# Fitting a nanobody to the helical face of a DUF1048 protein

The surface this binder covers is mostly helix, with leucines and glycines lying among acidic side chains. It belongs to a DUF1048 domain-containing protein from Paenibacillus, and the sequence here may be just one domain of it. All structures and outcomes below are model predictions, so experiments could tell a different story.

Target sequence: MSINDIIVGKKKWRAHVSRVKALPQDYQIVYKEIQKYLFKVGTVELTDWTGLLSGIIDLFEEGAVLGKGVFEVTGSDVAAFCDDLIKDSNT

Starting nanobody (VHH): QVQLVESGGGLVQPGGSLRLSCAASGIILRNSYPGWYRQAPGKQRELVARSYSSNIHLYADSVKGRFTISRDNDKSTVYLQMNSLKPEDTAVYYCNIRTWYEGSGDYEDSWGQGTQVTVSS

Predicted starting complex, target first:
Amino acid sequence: MSINDIIVGKKKWRAHVSRVKALPQDYQIVYKEIQKYLFKVGTVELTDWTGLLSGIIDLFEEGAVLGKGVFEVTGSDVAAFCDDLIKDSNT
Amino acid sequence: QVQLVESGGGLVQPGGSLRLSCAASGIILRNSYPGWYRQAPGKQRELVARSYSSNIHLYADSVKGRFTISRDNDKSTVYLQMNSLKPEDTAVYYCNIRTWYEGSGDYEDSWGQGTQVTVSS
Repeated sequence: MSINDIIVGKKKWRAHVSRVKALPQDYQIVYKEIQKYLFKVGTVELTDWTGLLSGIIDLFEEGAVLGKGVFEVTGSDVAAFCDDLIKDSNT
Repeated sequence: QVQLVESGGGLVQPGGSLRLSCAASGIILRNSYPGWYRQAPGKQRELVARSYSSNIHLYADSVKGRFTISRDNDKSTVYLQMNSLKPEDTAVYYCNIRTWYEGSGDYEDSWGQGTQVTVSS
């Protein structure tokens, strides 16, 4: 791992944090639950983890722009939502 | 080189249906988030639909229940089935495919040239 890789990693993380902070509160709460869930069950393809989170942030931003509540986007079962995303990313 | 080619637009009467297609080359569709945008005269381009997985799709409220996004990963083709069309659906429709590439630090957006949909009596 190079110094450039470390710098890029910190920039990605800061960008994700900044984008999430700009979301409505209900989206921020669910995003945090998703992070906890993915950490708990995320033994599959760690390299896809940042891409998966970026995709979730994209989805949440688009949902918020459309005026949707977070559960209109994820459904009431957030774990099932995450499982569906993990399953698709692995195939 | 990513290339997106839309087709299926045209003139249709209110209540009619159209199916838009977007043929994608130069990408692996399976690893992407395809979507459809539209832009009516004098308006900003707006999201119509995006697919995030086989079970997770986002639709603008104005088209929900009438439009369906789908994909065929093997044919690298994205579809938008548009039913119960209204004059308000008149716009240029653009295919957009968003791909996250590991190691790049960013995602890539690719756009088609657009296909005209006109709904008038």

Numbering is sequential along each chain, with no antibody scheme applied. At the outset, the binder's CDR2 loop runs across target L59, E62 and L66 and reaches D88, while CDR3 lies near target S54 and D58. Each round mutates the working design, the best so far, and is compared with it.

## CDR2 and its neighbours

Round 1: What do S54E and L58P do in the binder's CDR2?

Result: Predicted affinity falls sharply, and the model cannot place the binder reliably. Binder S54 had hydrogen-bonded to target D88, while binder L58 lay against target L59, E62, G63, L66 and K68. Glutamate could repel D88, and proline could distort the backbone. Either might be responsible.

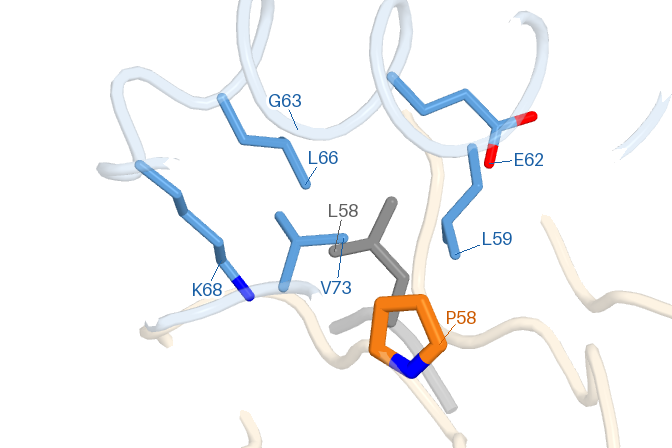
L58P beside target L59, E62, L66 and K68, with the old side chain gray, the new one orange and target residues blue. Only one of the repeated predictions is pictured each time, with dashes for its possible hydrogen bonds; the discussion ignores those that don't recur across predictions.

Round 2: How does the binder fare with L58R in CDR2 and W100M in CDR3?

Result: Predicted binding is greatly reduced, with no dependable pose. Arginine brings a positive charge to a partly oily patch bordered by target K68. Methionine replaces the broad ring that rested on target G51 and S54. The round cannot separate these effects.

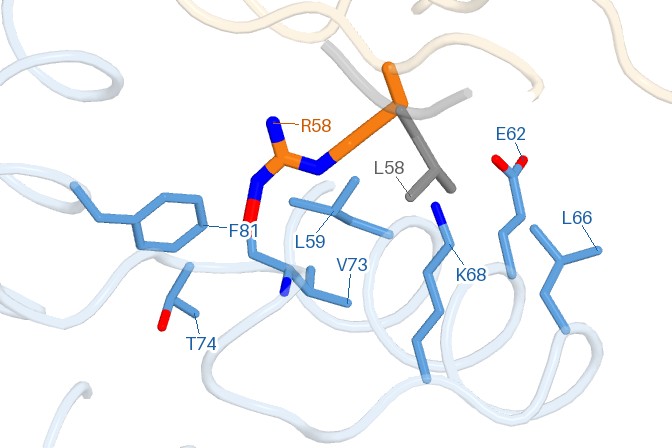
L58R with target L59, E62, L66, K68 and F81.

Round 3: What happens with R50I and S53G, both in CDR2?

Result: The pair is predicted to be strongly deleterious, leaving the binder's position uncertain. Binder R50 had formed a salt bridge with target E62, and binder S53 a hydrogen bond with target D88. Neither new side chain can make such bonds, which may explain the loss.

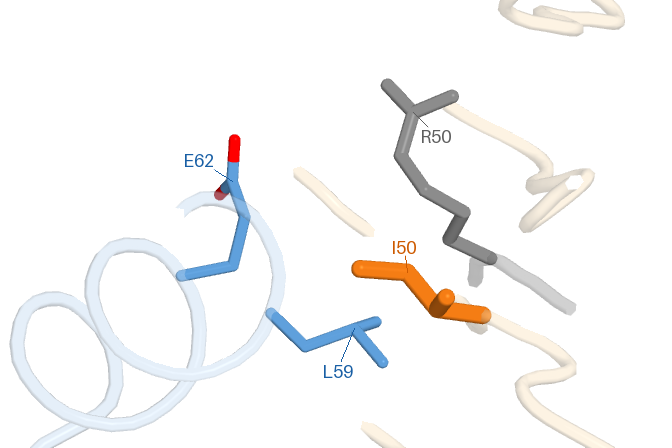
R50I next to target L59 and E62.

Round 4: What is the effect of Y59P at the end of CDR2?

Result: Predicted affinity is far lower, and no convincing complex emerges. Binder Y59 had hydrogen-bonded to target K68 through its backbone. Proline restricts backbone angles and lacks an amide hydrogen, so it may disturb the shape that supports this bond.

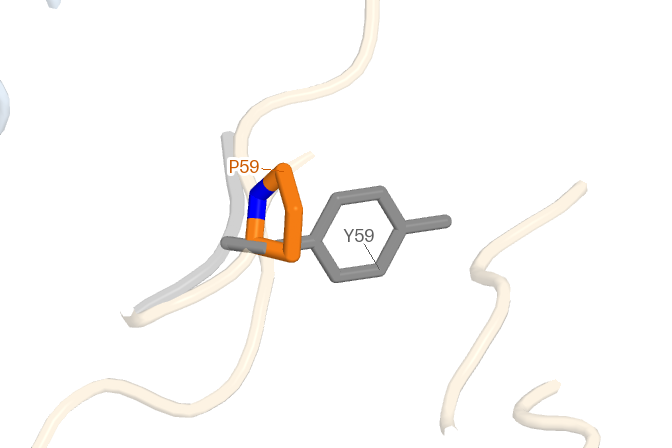
The Y59P site, with no target residue close enough to draw.

Round 5: What about Y59H together with R30E in CDR1?

Result: Predicted affinity drops steeply, again without a trustworthy pose. Binder R30 had only grazed target T91, and histidine could in principle keep the backbone bond to target K68, so the contacts offer little explanation. Tyrosine may support the nanobody's own structure, or added negative charge may suit this acidic face poorly.

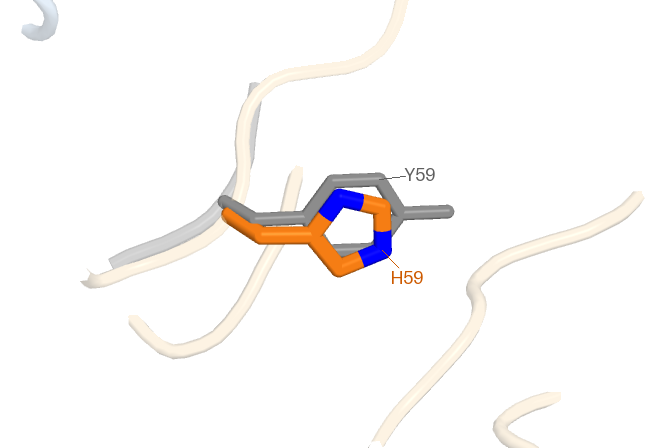
The Y59H site, where no target residue lies near enough to be shown.

## CDR3 and the nearby helices

Round 6: What does G105F do in CDR3?

Result: Predicted affinity rises, and this becomes the working design. The glycine had hardly reached target K12, whereas phenylalanine nestles against target W13, H16, T50 and L53. Covering this largely nonpolar patch probably drives the gain. Binder D106 also picks up a salt bridge with target K12, and binder E102 no longer sits close to the like-charged target D48.

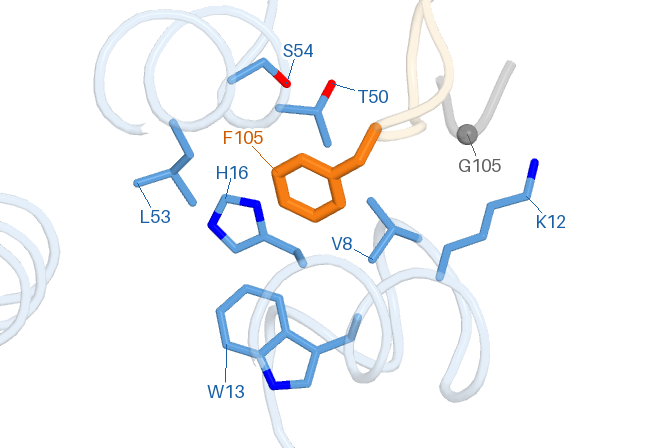
G105F among target K12, W13, H16, T50 and L53, with the old binder laid onto the new pose.

Round 7: How do N55R in CDR2 and W100V in CDR3 compare with the working design?

Result: Predicted binding is essentially unchanged, and neither mutation is kept. Binder N55 had brushed target D84 and D88; arginine ends up near the similarly positive target K87. Valine touches target G51 and S54, where tryptophan covered S54 and G55. Binder G103 gains a backbone hydrogen bond to target T50, but binder E102 returns toward target D48. Small gains and costs may cancel.

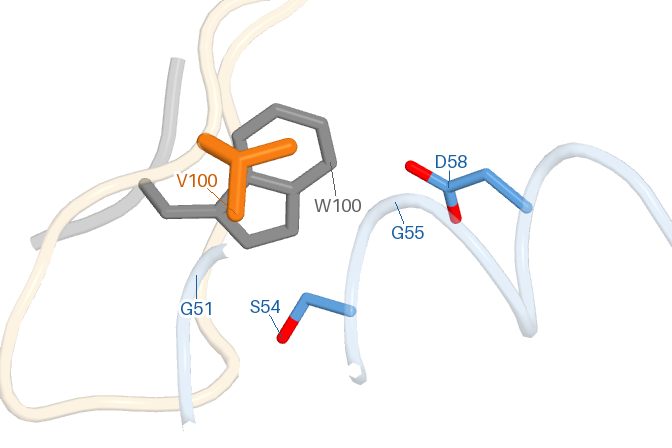
W100V against target G51, S54, G55 and D58.

Round 8: And W100Y on its own?

Result: It is predicted to be neutral, so tryptophan stays. Tyrosine trades contact with target G55 for contact with D58, and hydrogen-bonds to both target D58 and the backbone of target S54. New hydrogen bonds need not add up to a gain, perhaps because they replace bonds to water.

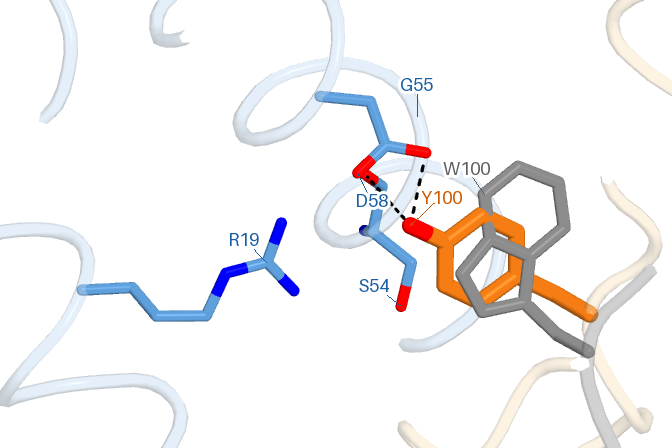
W100Y with target R19, S54, G55 and D58.

## Both loops along the central helix

Round 9: What follows from L58N in CDR2?

Result: Predicted affinity is much lower, and the model finds no reliable placement. This time the change at binder position 58 stands alone. Asparagine is near leucine in size but polar, suggesting that the site between target L59 and L66 depends on a well-fitted hydrophobic side chain.

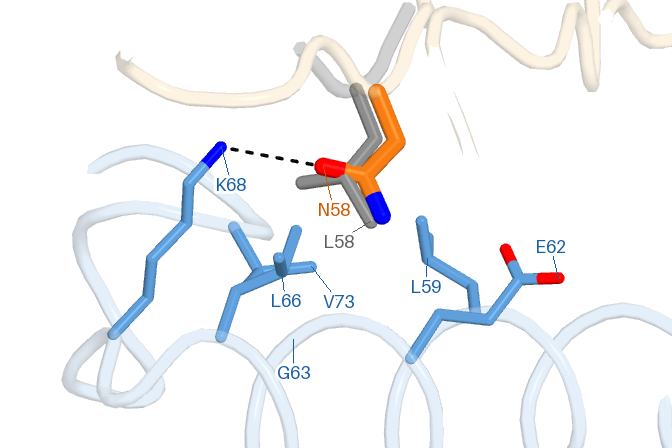
L58N surrounded by target L59, E62, G63, L66 and K68.

Round 10: What do S54D in CDR2 and F105V in CDR3 do together?

Result: Predicted binding is reduced, and the pair is dropped. Aspartate keeps the backbone hydrogen bond to target D88 but replaces serine's side-chain bond with a like charge. Valine only skims target K12 and S54, giving up the ring's contacts around W13. Both plausibly cost something, even though binder R98 regains a salt bridge with target E62.

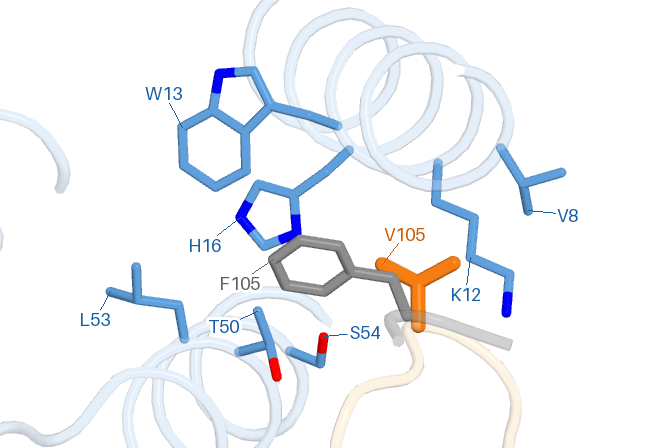
F105V near target K12, W13, H16, T50, L53 and S54.

Round 11: How does CDR3 respond to W100I and Y107K?

Result: Predicted affinity is higher, and both mutations enter the working design. Binder Y107 had made only slight contact with target R19. Lysine forms a salt bridge with target D58, though it also lies near R19's positive charge. Isoleucine keeps contact with target S54 but leaves G55.

Elsewhere, binder R98 bridges to target E62, binder F105 reaches target S54, and binder E102 approaches target D48. The lysine's salt bridge is an appealing explanation, but neither mutation is tested alone.

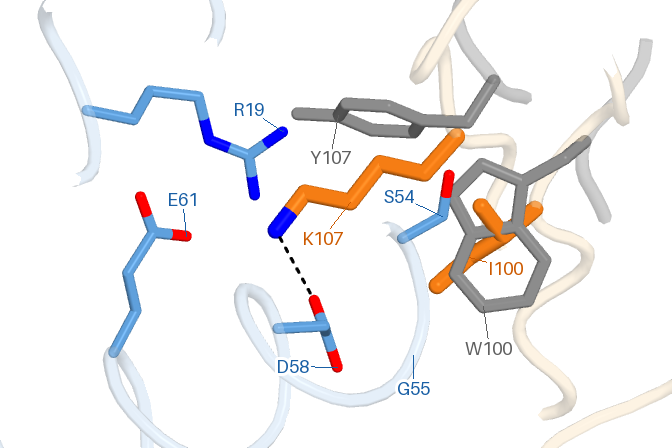
W100I and Y107K with target R19, S54, G55, D58 and E61.

Round 12: What comes of Y52F and I56L in CDR2?

Result: Predicted affinity falls a long way. Phenylalanine still rests on target D58 and L59, but lacks the hydroxyl that hydrogen-bonded to target D58 and E62. Leucine keeps isoleucine's contacts with target L59 and F81 while losing L85. Stranded acidic groups, looser packing or both could account for the large effect of such conservative changes.

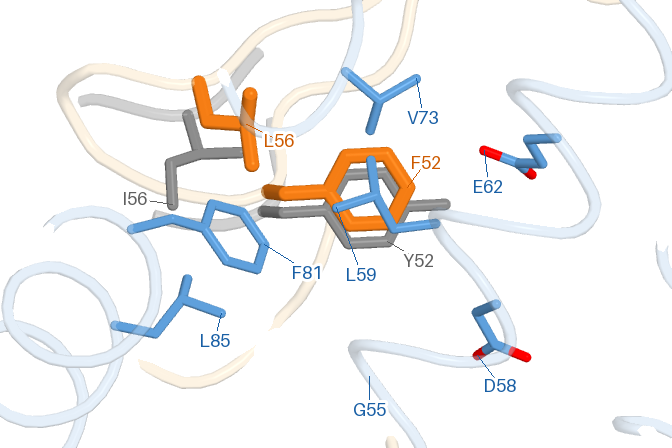
Y52F and I56L beside target D58, L59, E62, F81 and L85.

Round 13: What if CDR3 takes R98F and K107Y?

Result: Predicted binding is severely reduced, with no credible pose. Binder R98 had formed salt bridges with target D58 and E62, and binder K107 with D58. Uncharged rings cannot replace those pairings. Earlier designs bind in the model with Y107, which casts suspicion on R98F without isolating it.

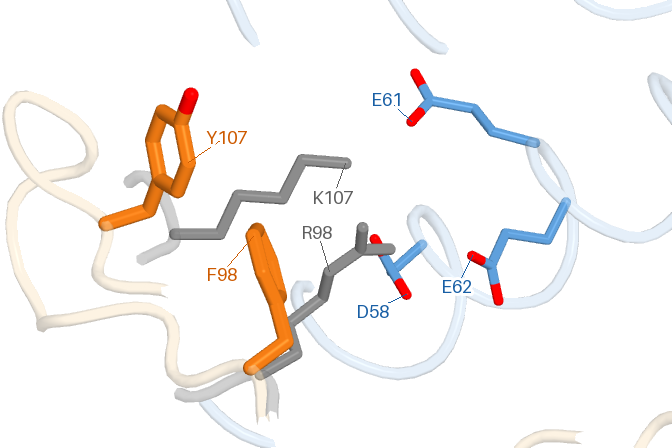
K107Y and R98F near target D58, E61 and E62, with the variant laid onto the earlier design's pose.

Round 14: How do L58I in CDR2 and R98Y in CDR3 fare?

Result: Together they are predicted to be highly deleterious, and the binding mode becomes uncertain. Tyrosine removes the charge facing target D58 and E62. Isoleucine stays hydrophobic but branches nearer the backbone, and may fit poorly where leucine reached target L59, L66 and V73. The blame cannot be divided.

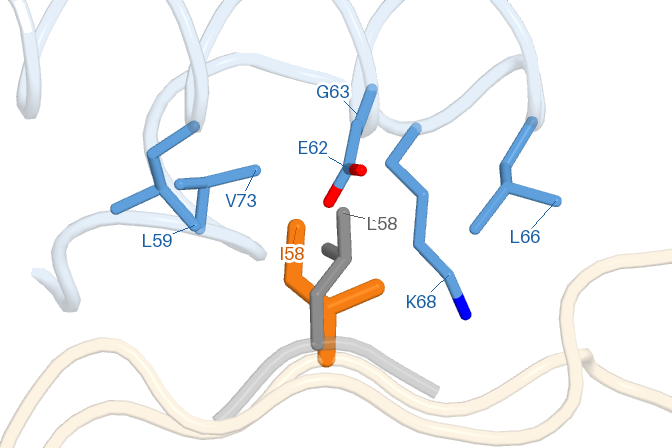
L58I among target L59, E62, L66, K68 and V73.

## The acidic edges

Round 15: What is the effect of Y52R in CDR2 with I100Y in CDR3?

Result: Predicted binding is improved, and the pair joins the working design. Arginine gives up tyrosine's hydrogen bonds to target D58 and E62, lies along target L59 and L85, and forms a salt bridge with D88. The new Y100 extends beyond isoleucine's contact with target S54 to cover G55 and hydrogen-bond to D58.

Binder S53, N55 and I56 now engage target D84, while binder S54 releases target D88 and binder Y33 leaves target G55. Tyrosine at position 100 was neutral in round 8, which hints at arginine's contribution, but that was against tryptophan in a different design.

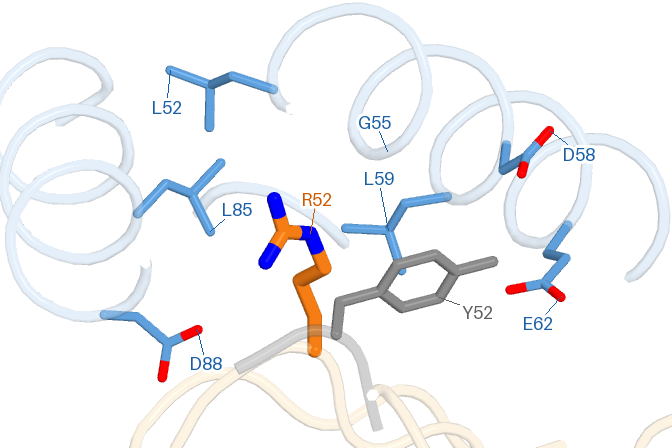
Y52R with target D58, L59, E62, L85 and D88.

Round 16: What do H57T in CDR2 and E102P in CDR3 change?

Result: Predicted affinity is lower, so neither is carried forward. Neither residue at binder position 57 touches the target consistently. Proline rests on target D48 and removes a like-charge pairing, and binder L47 gains contact with target L66. However, binder S53 loses its contacts with target D84 and D88, and binder I56 leaves D84. That loosening may outweigh the gains, though its cause is unclear.

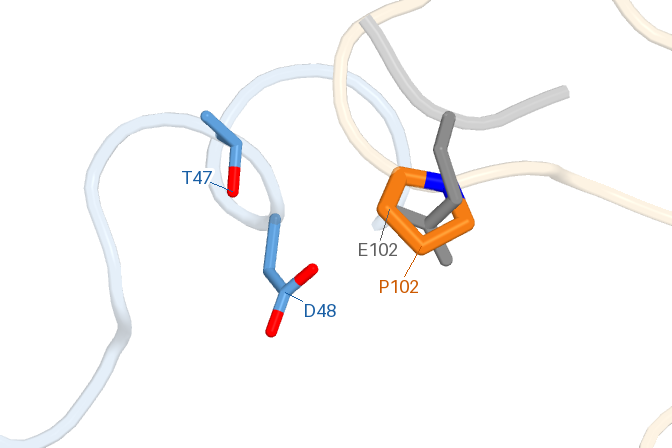
E102P beside target T47 and D48.

## The whole interface

The best design comes from round 15 and differs from the start by Y52R, W100Y, G105F and Y107K. Its predicted affinity is far higher than the starting nanobody's, and its interface is modelled with confidence.

Final sequence: QVQLVESGGGLVQPGGSLRLSCAASGIILRNSYPGWYRQAPGKQRELVARSRSSNIHLYADSVKGRFTISRDNDKSTVYLQMNSLKPEDTAVYYCNIRTYYEGSFDKEDSWGQGTQVTVSS

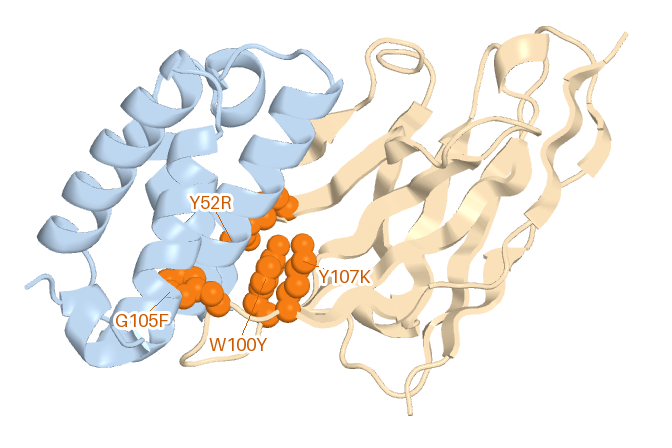
The final complex, with the target pale blue, the binder pale orange and side chains that differ from the start as orange spheres.

The predictions favor hydrophobic side chains on separate patches: binder L58 between target L59 and L66, binder I56 on target F81 and L85, and binder F105 beside target W13 and H16. L58 and F105 have the clearest support, from single mutations. Binder Y59, whose backbone meets target K68, also appears worth keeping.

They also favor positive partners for the target's acids: binder R50 and R98 for E62, R98 and K107 for D58, and R52 for D88, with small polar binder residues S53 and N55 at target D84. This evidence comes from paired mutations and is less direct. Binder position 100 is more permissive, accepting aromatic or branched side chains over target S54.

The models argue against proline at binder position 59 and a polar replacement for L58. More tentatively, avoid acidic residues facing target D88, shrinking binder F105, or taking away a charged or hydrogen-bonding partner of target D58 and E62 without supplying a new interaction.